Minibinder variants against a Rickettsia leucine-rich repeat protein

The target was a leucine-rich repeat protein from Rickettsia, or possibly one domain of it. Its site spanned a face of strands and loops mixing acidic, polar and aromatic side chains, together with a helical region near the C terminus.

Target sequence: MDNLIKFLEEKDFTEEAVNLKNGSDILNLSKKRLTDKDVKEISKLLASDNNIIQLDLFGNNISTNGAIELAKLLKLNKTLIGLDLGNNDIDKIGASEIEKALKANTTLIFLNLTWNSVESAKYKNIKKYLVRNANLTNEQELVKMAKKFNEIDEEKLLMKLDII

The binder, a 91-residue minibinder, met this site mainly through its first two helices.

Starting sequence: MKEEQDIKYLIKVVKSGINEYEKLKKAGKLKKFVEDKKRVVMYMFFYLYLAPQLFTKEDRKKLLEYTEKAQESTDLKEVYELFKKMLKILQ

A model of the two together, with the target as the first chain:
């Protein structure tokens, strides 16, 4: 925790650092222009963390190597429940490494990978593991919502919007 | 307090979605709003199921209904209006 707060302060992410000091279990790093190098450091700091349950990396500059580091994080971390990687530059290789990590990870339930360069087939396998993890909680309503959220067919939605 | 920070963060996420709709519509890029829809829906479900104590029973029921509607909707204006209804309850 202290090293994570120091990292945030060095980046001038003052609000985020204060939130962690005040006991937040959400790390909001959306739209911070973070790179793969930054994500490598964040992943190292979170690998042994027991407090953060939601990591928001929406709208950054994360690509293949950042996704690989996040896959390494997912293999080690047992407290993250939600991960937002939407609107980054993650490709097929990065998504494949995340998928492999999710085979072993038993705790992640929510993952946003929309608006990256990822094929729909990769989303199908990832959704399967996330629903499996929700089932491990024995919380019926969480399982129900995890199924609804993670089973959305984004290609169908995009096609309907083009027709309209 | 953690609970106050959680509600504040959720409000920030919903407000961000509302503001992005308006920005994207003005720019003629409304199809991009699908990303903001998914993000807001994810965070709403996250809190409604992992931290139900943040809400009254009545508010939680309404927020769940709005969130499920937003998730299933292909009408982005409807999603935007649902986000505004969510925000009204959260504030």
């Amino acid at each position: 925790m202290d090293n994570l707060i120091k990292f945030l302060e060095e980046k001038d992410f003052t609000e985020e650092a204060v939130n962690l000091k005040n006991g937040s279990d959400i790390l909001n790093l959306s739209k911070k222009r973070l790179t793969d190098k930054d994500v490598k450091e964040i992943s190292k700091l979170l690998a042994s963390d027991n407090n953060i349950i939601q990591l928001d990396l929406f709208g950054n500059n994360i690509s293949t190597n950042g996704a690989i580091e996040l896959a390494k994080l997912l293999k080690l971390n047992k407290t993250l429940i939600g991960l937002d990687l939407g609107n980054n530059d993650i490709d097929k290789i990065g998504a494949s490494e995340i998928e492999k990590a999710l085979k072993a990870n038993t705790t992640l339930i929510f993952l946003n990978l929309t608006w990256n360069s990822v094929e729909s087939a990769k989303y199908k396998n990832i959704k399967k593991y996330l629903v499996r993890n929700a089932n491990l909680t024995n919380e019926q309503e969480l399982v129900k919502m995890a199924k609804k959220f993670n089973e959305i067919d984004e290609e169908k939605l995009l096609m309907k919007l083009d027709i309209i | 307090m953690k609970e106050e920070q959680d509600i504040k963060y959720l409000i920030k996420v919903v407000k961000s979605g509302i503001n992005e709709y308006e920005k994207l519509k003005k720019a003629g890029k409304l199809k991009k709003f699908v990303e903001d829809k998914k993000r807001v829906v994810m965070y709403m479900f996250f809190y409604l199921y992992l931290a139900p104590q943040l809400f009254t029973k009545e508010d939680r029921k309404k927020l769940l209904e709005y969130t499920e509607k937003a998730q299933e909707s292909t009408d982005l204006k409807e999603v935007y209006e649902l986000f505004k209804k969510m925000l009204k309850i959260l504030q």

All structures and outcomes here were computed, with prediction rather than an assay deciding each comparison. Each round made substitutions in the best design so far, called the template.

1. Binder Asp6 to Arg and Tyr43 to Asn were made together. Asp6, in helix 1, had sat near the like-charged target Asp25, while Tyr43, in helix 2, had packed against and hydrogen bonded to target Gln54 and Asp56. This variant's predicted binding was far stronger than the starting design's, and it became the template. Arg6 formed a salt bridge with Asp25 and rested on target Ile26, and Asn43 kept a hydrogen bond to Gln54. Turning repulsion into attraction probably helped, although this round did not separate the substitutions.

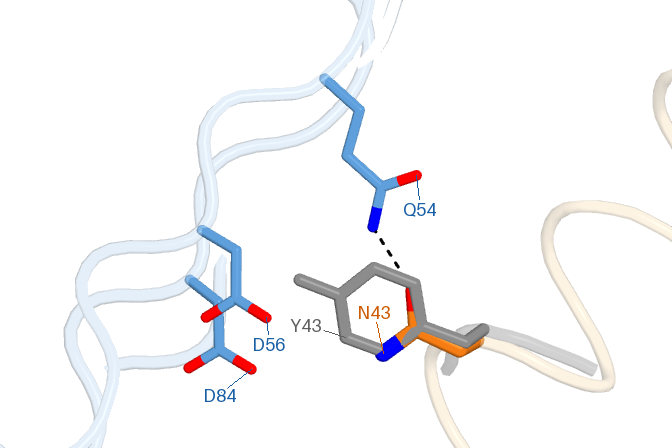
Tyr43 to Asn, with the old side chain in gray, the new one in orange, and target Gln54, Asp56 and Asp84 in blue. Throughout, dashed lines are the polar contacts of just the one model drawn; the discussion ignores those that don't recur across predictions.

2. Binder Glu35 to Lys was paired with Leu50 to Gln, both in helix 2. Glu35 had touched target Phe58 and Trp115 and hydrogen bonded to Asn87; Leu50 had lain against target Leu142. With both in place, modelled binding was far weaker than for the template, which was kept. The variant could not be placed reliably on the target, so its contacts gave no explanation, and neither substitution could be singled out.

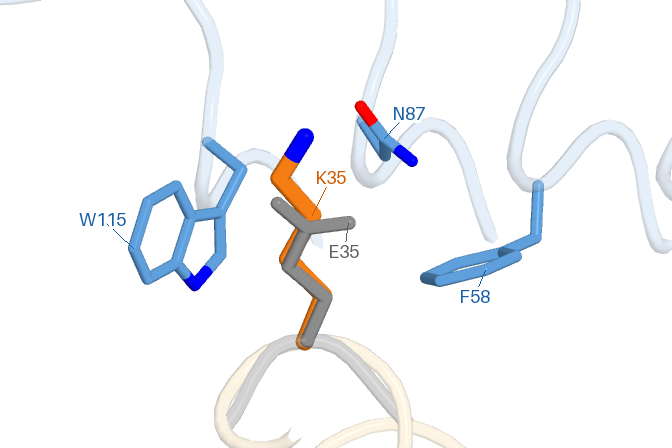
Glu35 to Lys, with the variant laid onto the earlier design's pose beside target Phe58, Asn87 and Trp115.

3. Binder Met42 to Phe changed a helix 2 residue that had contacted target Gly82, Asp84, Phe110 and Phe149. Predicted binding stayed about where it was, and the template was retained. The ring lost Gly82, kept the other neighbours and reached target Leu111 and Asn112. This partly aromatic patch apparently accepted either hydrophobic side chain.

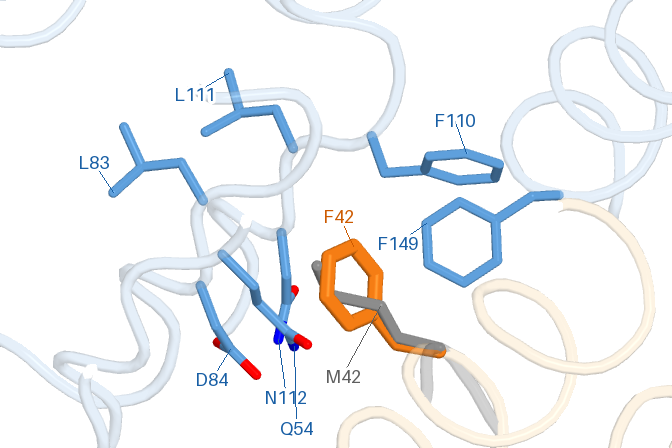
Met42 to Phe among target Asp84, Phe110, Leu111, Asn112 and Phe149.

4. Binder Tyr9 to Arg replaced a helix 1 ring that had lain across target Ile26, Asn28 and Gln54 and hydrogen bonded to Asp56. Applied to this binder, the substitution was predicted to be detrimental, and it was dropped. Arg9 made a salt bridge with Asp56 and a hydrogen bond to Asn28 but no longer touched Gln54. The charge pair seemingly could not replace the ring's fit against the strands.

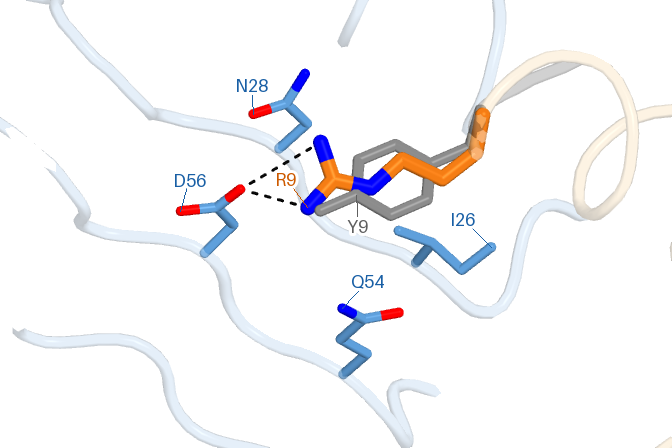
Tyr9 to Arg beside target Ile26, Asn28, Gln54 and Asp56.

5. Binder Arg6 to Val altered the helix 1 residue that had paired with target Asp25 and leaned on Ile26. The substitution greatly weakened the predicted interaction, so Arg6 stayed. Valine only grazed Ile26, the salt bridge was gone, and binder Tyr9 lost contact with target Gln54. Since valine carried no repelling charge, the result suggested that arginine's reach and positive charge were useful in themselves.

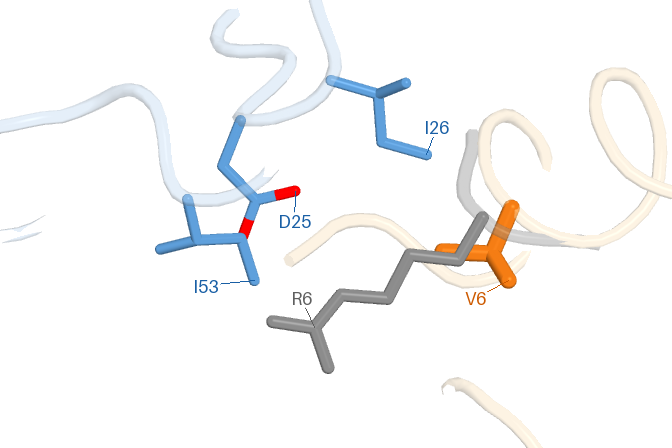
Arg6 to Val near target Asp25, Ile26 and Ile53.

6. Binder Ser73 to Glu changed a loop residue that had only brushed target Leu157. The variant's computed binding was on par with that of the template, which was kept. Glu73 made the same marginal contact, so the position probably lay too far out for the added charge to matter.

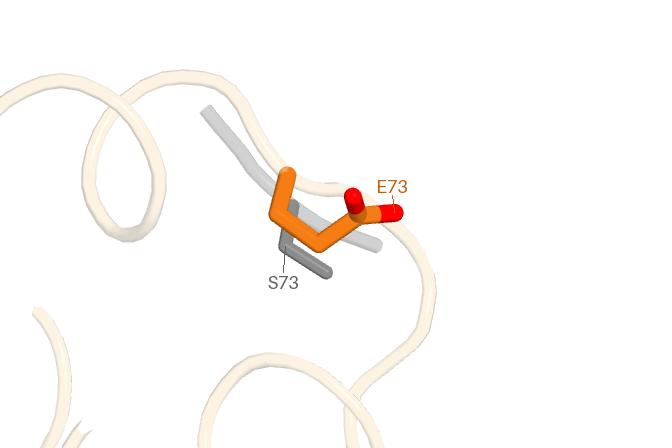
Ser73 to Glu, with no target residue close enough to be drawn.

7. Binder Lys38 to Tyr replaced a helix 2 residue that had touched target Thr114 and Phe149 and formed a salt bridge with Glu154. With tyrosine in place, predicted binding was stronger, and this variant became the template. Tyr38 settled against target Thr114, Ile152 and Leu157, and binder Lys8 gained a hydrogen bond to target Asn19. Covering nonpolar side chains with a ring was probably worth more than the lost charge pair.

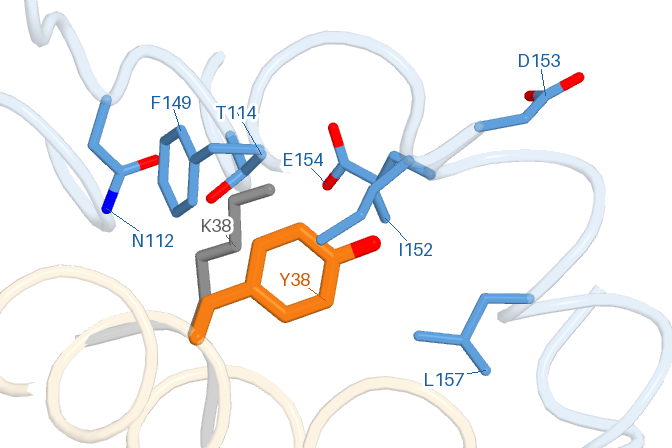
Lys38 to Tyr among target Thr114, Phe149, Ile152, Glu154 and Leu157.

8. Binder Glu35 to Lys was made alone. In this template, Glu35 had hydrogen bonded to target Asn87 and touched Trp115. Modelled binding got better, and Lys35 was carried forward. It lay against target Phe58, Asn87 and Trp115, while binder Lys32 gained contact with Trp115 and binder Lys37 with target Leu157. A long, positive side chain plausibly suited these aromatic rings better than a carboxylate. This cast suspicion on Leu50 to Gln in round 2, although the template had changed since then.

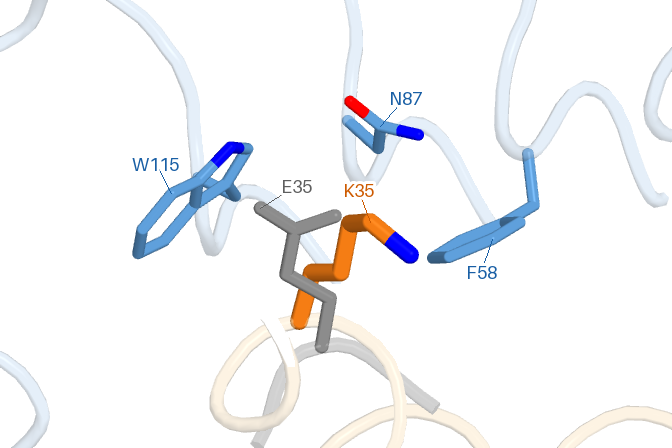
Glu35 to Lys beside target Phe58, Asn87 and Trp115.

9. Binder Tyr49 to Gly removed a helix 2 side chain that had rested on target Glu141, Lys144, Met145 and Lys148. The substitution was predicted to be neutral for binding and was not adopted. Gly49 made a backbone-to-backbone hydrogen bond with target Leu142, and contacts shifted around binder Val34, Val41 and Met42. Either the ring had contributed little or these adjustments made up for it.

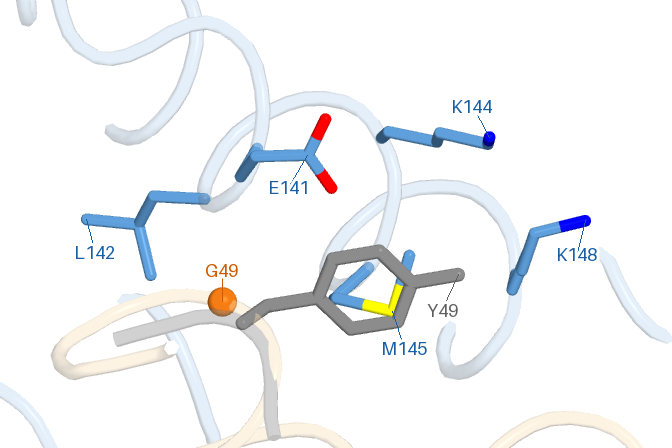
Tyr49 to Gly beside target Glu141, Leu142, Lys144, Met145 and Lys148.

10. Binder Tyr9 to Arg was tried on the updated template, where Tyr9 had touched target Ile26 and Asn28 and both packed against and hydrogen bonded to Gln54 and Asp56. The substitution weakened the modelled interaction and was discarded. Arg9 kept Asn28 and formed a salt bridge with Asp56, but lost Ile26 and Gln54. As in round 4, charge appeared to be a poor trade for the ring's broader fit.

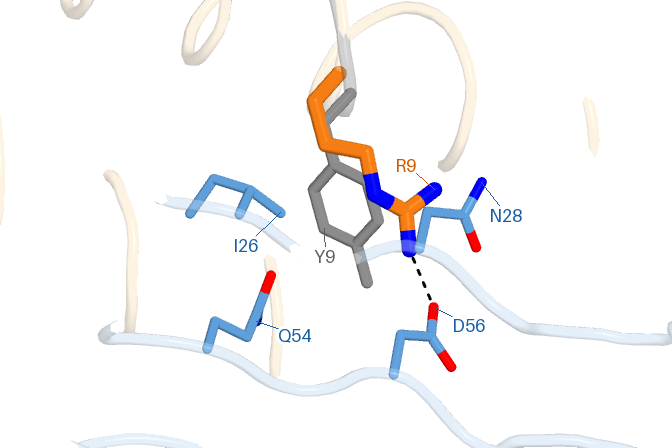
Tyr9 to Arg facing target Ile26, Asn28, Gln54 and Asp56.

11. Binder Lys35 to Val and Tyr49 to Leu were combined in helix 2. Lys35 had contacted target Phe58, Asn87 and Trp115, and Tyr49 had lain along the target helix bearing Glu141 and Lys148. This variant's predicted binding was weaker than that of the template, which remained. Val35 kept the aromatic neighbours but lost Asn87, while Leu49 touched target Glu141, Leu142 and Met145. The tolerance of glycine at binder position 49 pointed toward Val35 as the cause, without isolating it.

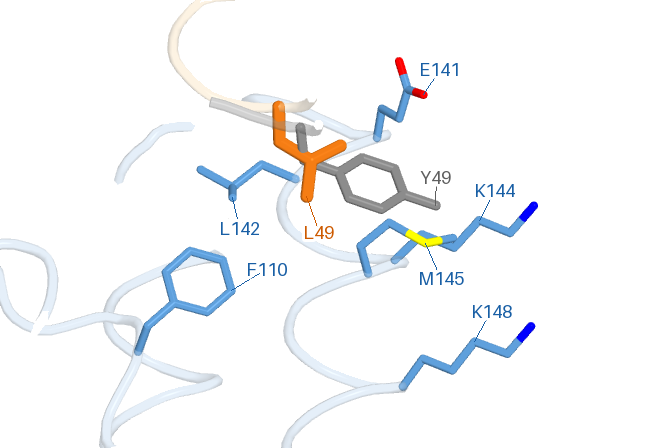
Tyr49 to Leu near target Glu141, Leu142, Lys144, Met145 and Lys148.

12. Binder Glu20 to Gln, in helix 1, accompanied Arg39 to Ile, in helix 2. Glu20 had formed a salt bridge with target Lys31. Arg39, though close to that same positive charge, had paired with target Asp56, hydrogen bonded to Ser30 and touched Phe58. With both substitutions in place, computed binding was far weaker, and neither was kept. Gln20 had no consistent partner, and Ile39 retained only Phe58. Losing the salt bridges was the likely cost, but their shares could not be separated.

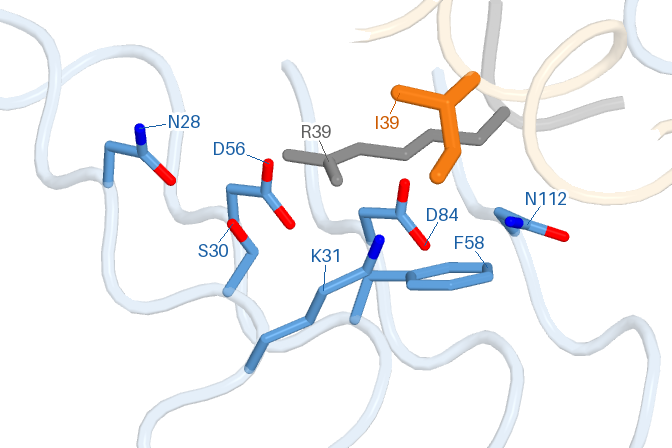
Arg39 to Ile among target Ser30, Lys31, Asp56, Phe58 and Asp84.

13. Binder Lys2 to Thr shortened a residue at the start of helix 1 that had lain against target Asp25. Predicted binding got much worse, so Lys2 was retained. Thr2 made no lasting target contact; binder Gln5 also lost target Asn19, binder Arg6 lost target Ile26, and binder Tyr9 lost its hydrogen bond to target Gln54. A long, positive side chain near Asp25 may have helped seat this whole stretch of helix.

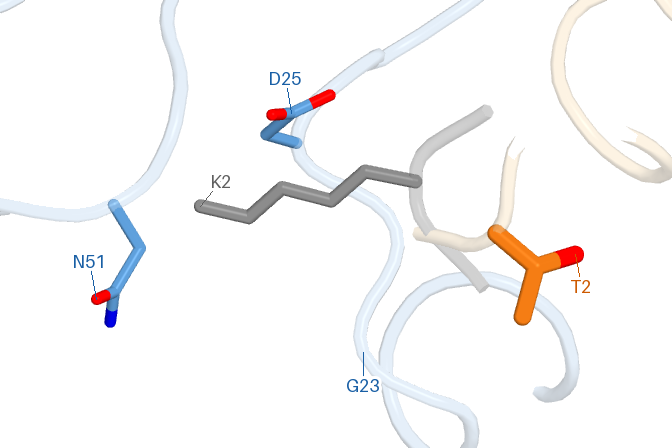
Lys2 to Thr near target Gly23, Asp25 and Asn51.

14. Binder Lys37 to Trp enlarged a helix 2 residue that had touched target Leu157. Applied to the template, it was predicted to be detrimental to binding and was left out. Trp37 reached both Leu157 and Leu161 of the target, but binder Lys31 lost its hydrogen bond to the Leu161 backbone, and binder Lys32 and Lys35 lost target Trp115 and Phe58, respectively. The bulky ring may have gained its contact at its neighbours' expense.

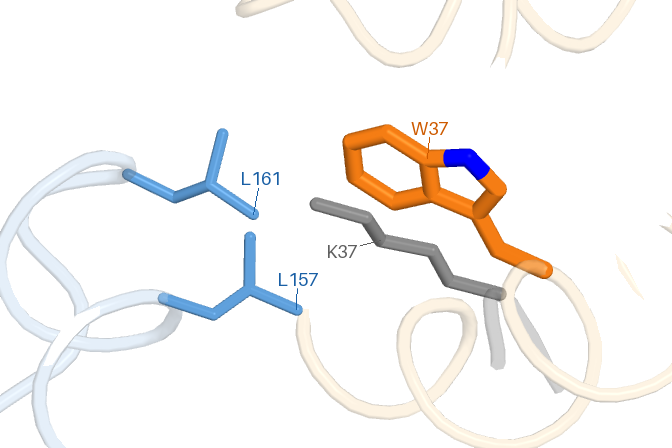
Lys37 to Trp beside target Leu157 and Leu161.

15. Binder Gln5 to Ser, in helix 1, was made with Arg60 to His, in helix 3. Gln5 had touched target Asn19 and Ser24, and Arg60 had formed a salt bridge with target Glu141. The pair weakened the predicted interaction, and the template stood. Ser5 kept only Ser24, and His60 found no stable partner on the target. Shorter reach at either position, or the lost charge, could have been responsible.

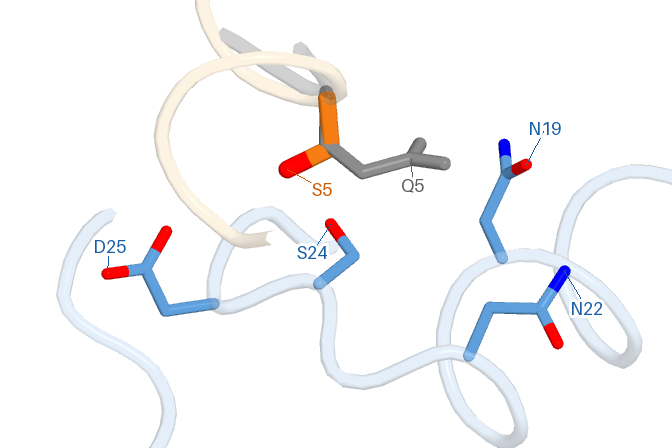
Gln5 to Ser near target Asn19, Asn22, Ser24 and Asp25.

16. Binder Phe46 to Tyr added a hydroxyl to a helix 2 ring that had nestled among target Gln54, Ile81, Phe110 and Met145. The variant's modelled binding was on par with the template's, and Phe46 was kept. Tyr46 preserved those contacts, touched target Gly82 and hydrogen bonded to the backbone of target Ile53. The new bond perhaps only repaid the cost of taking the hydroxyl out of water.

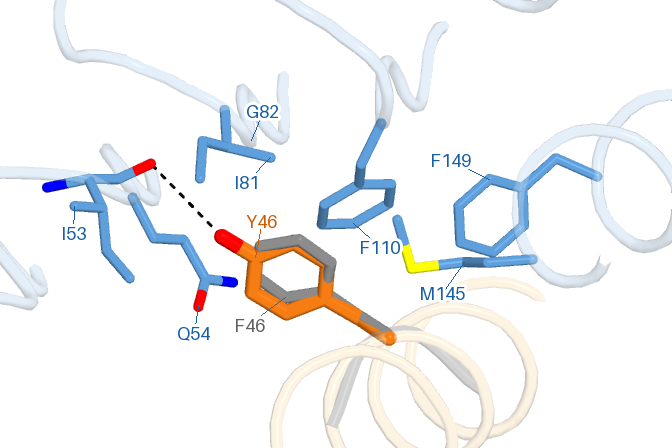
Phe46 to Tyr among target Ile53, Gln54, Ile81, Gly82, Phe110 and Met145.

17. Binder Tyr9 to Val put a small, branched side chain where the helix 1 ring had spanned target Ile26, Asn28, Gln54 and Asp56. With valine in place, predicted binding was far weaker than for the template, which was kept. Val9 reached only Ile26, and binder Lys2, Gln5 and Ser16 also lost contacts. Valine was probably too short to cover the strands, and it could not replace the hydroxyl's hydrogen bonds.

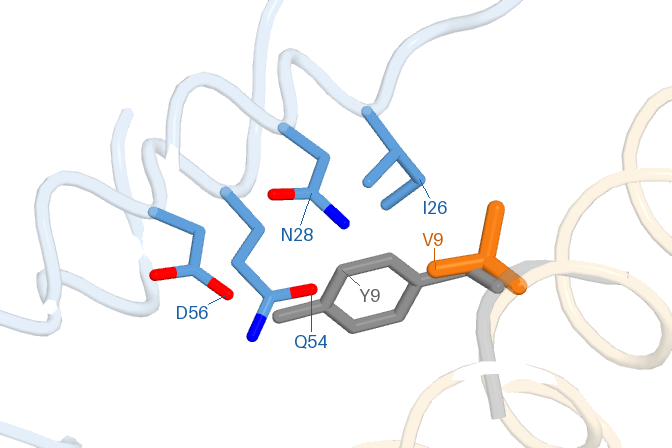
Tyr9 to Val beside target Ile26, Asn28, Gln54 and Asp56.

The best design overall was the template from round 8, carrying Asp6 to Arg, Glu35 to Lys, Lys38 to Tyr and Tyr43 to Asn. Its predicted binding was far stronger than that of the start, and its interface was modelled with confidence.

Final sequence: MKEEQRIKYLIKVVKSGINEYEKLKKAGKLKKFVKDKYRVVMNMFFYLYLAPQLFTKEDRKKLLEYTEKAQESTDLKEVYELFKKMLKILQ

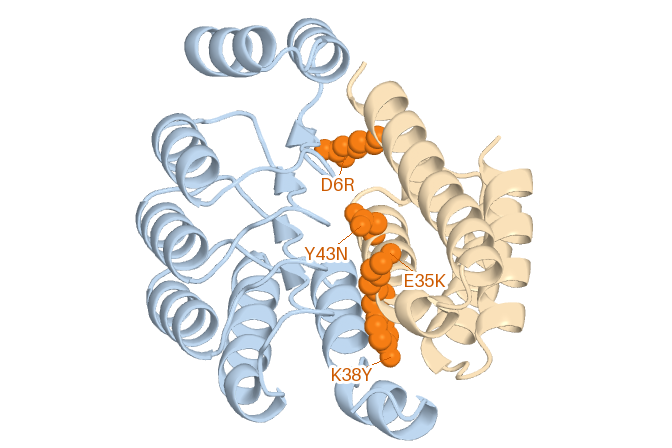
The whole final complex, with the target in pale blue, the binder in pale orange and the side chains that differ from the start as orange spheres.

In binder helix 1, the predictions favored long, positive side chains at positions 2 and 6, beside target Asp25, and tyrosine at 9, lying across the strands and hydrogen bonding to target Gln54 and Asp56. In helix 2, they favored lysine at 35, against target Phe58 and Trp115, and tyrosine at 38, against target Ile152 and Leu157. Large, mostly nonpolar residues covered target Phe110, with methionine or phenylalanine serving at binder position 42 and phenylalanine or tyrosine at 46. Support for binder Gln5, Asn43 and Leu50, and for the salt bridges from binder Glu20, Arg39 and Arg60, came only from paired substitutions. Binder position 49 tolerated glycine, and 73 tolerated glutamate.

The predictions disfavored short side chains at binder positions 2, 6 and 9, arginine at 9, and tryptophan at 37. A new salt bridge or hydrophobic contact was not enough in itself, and had to be weighed against the contacts lost at that position and along the helix.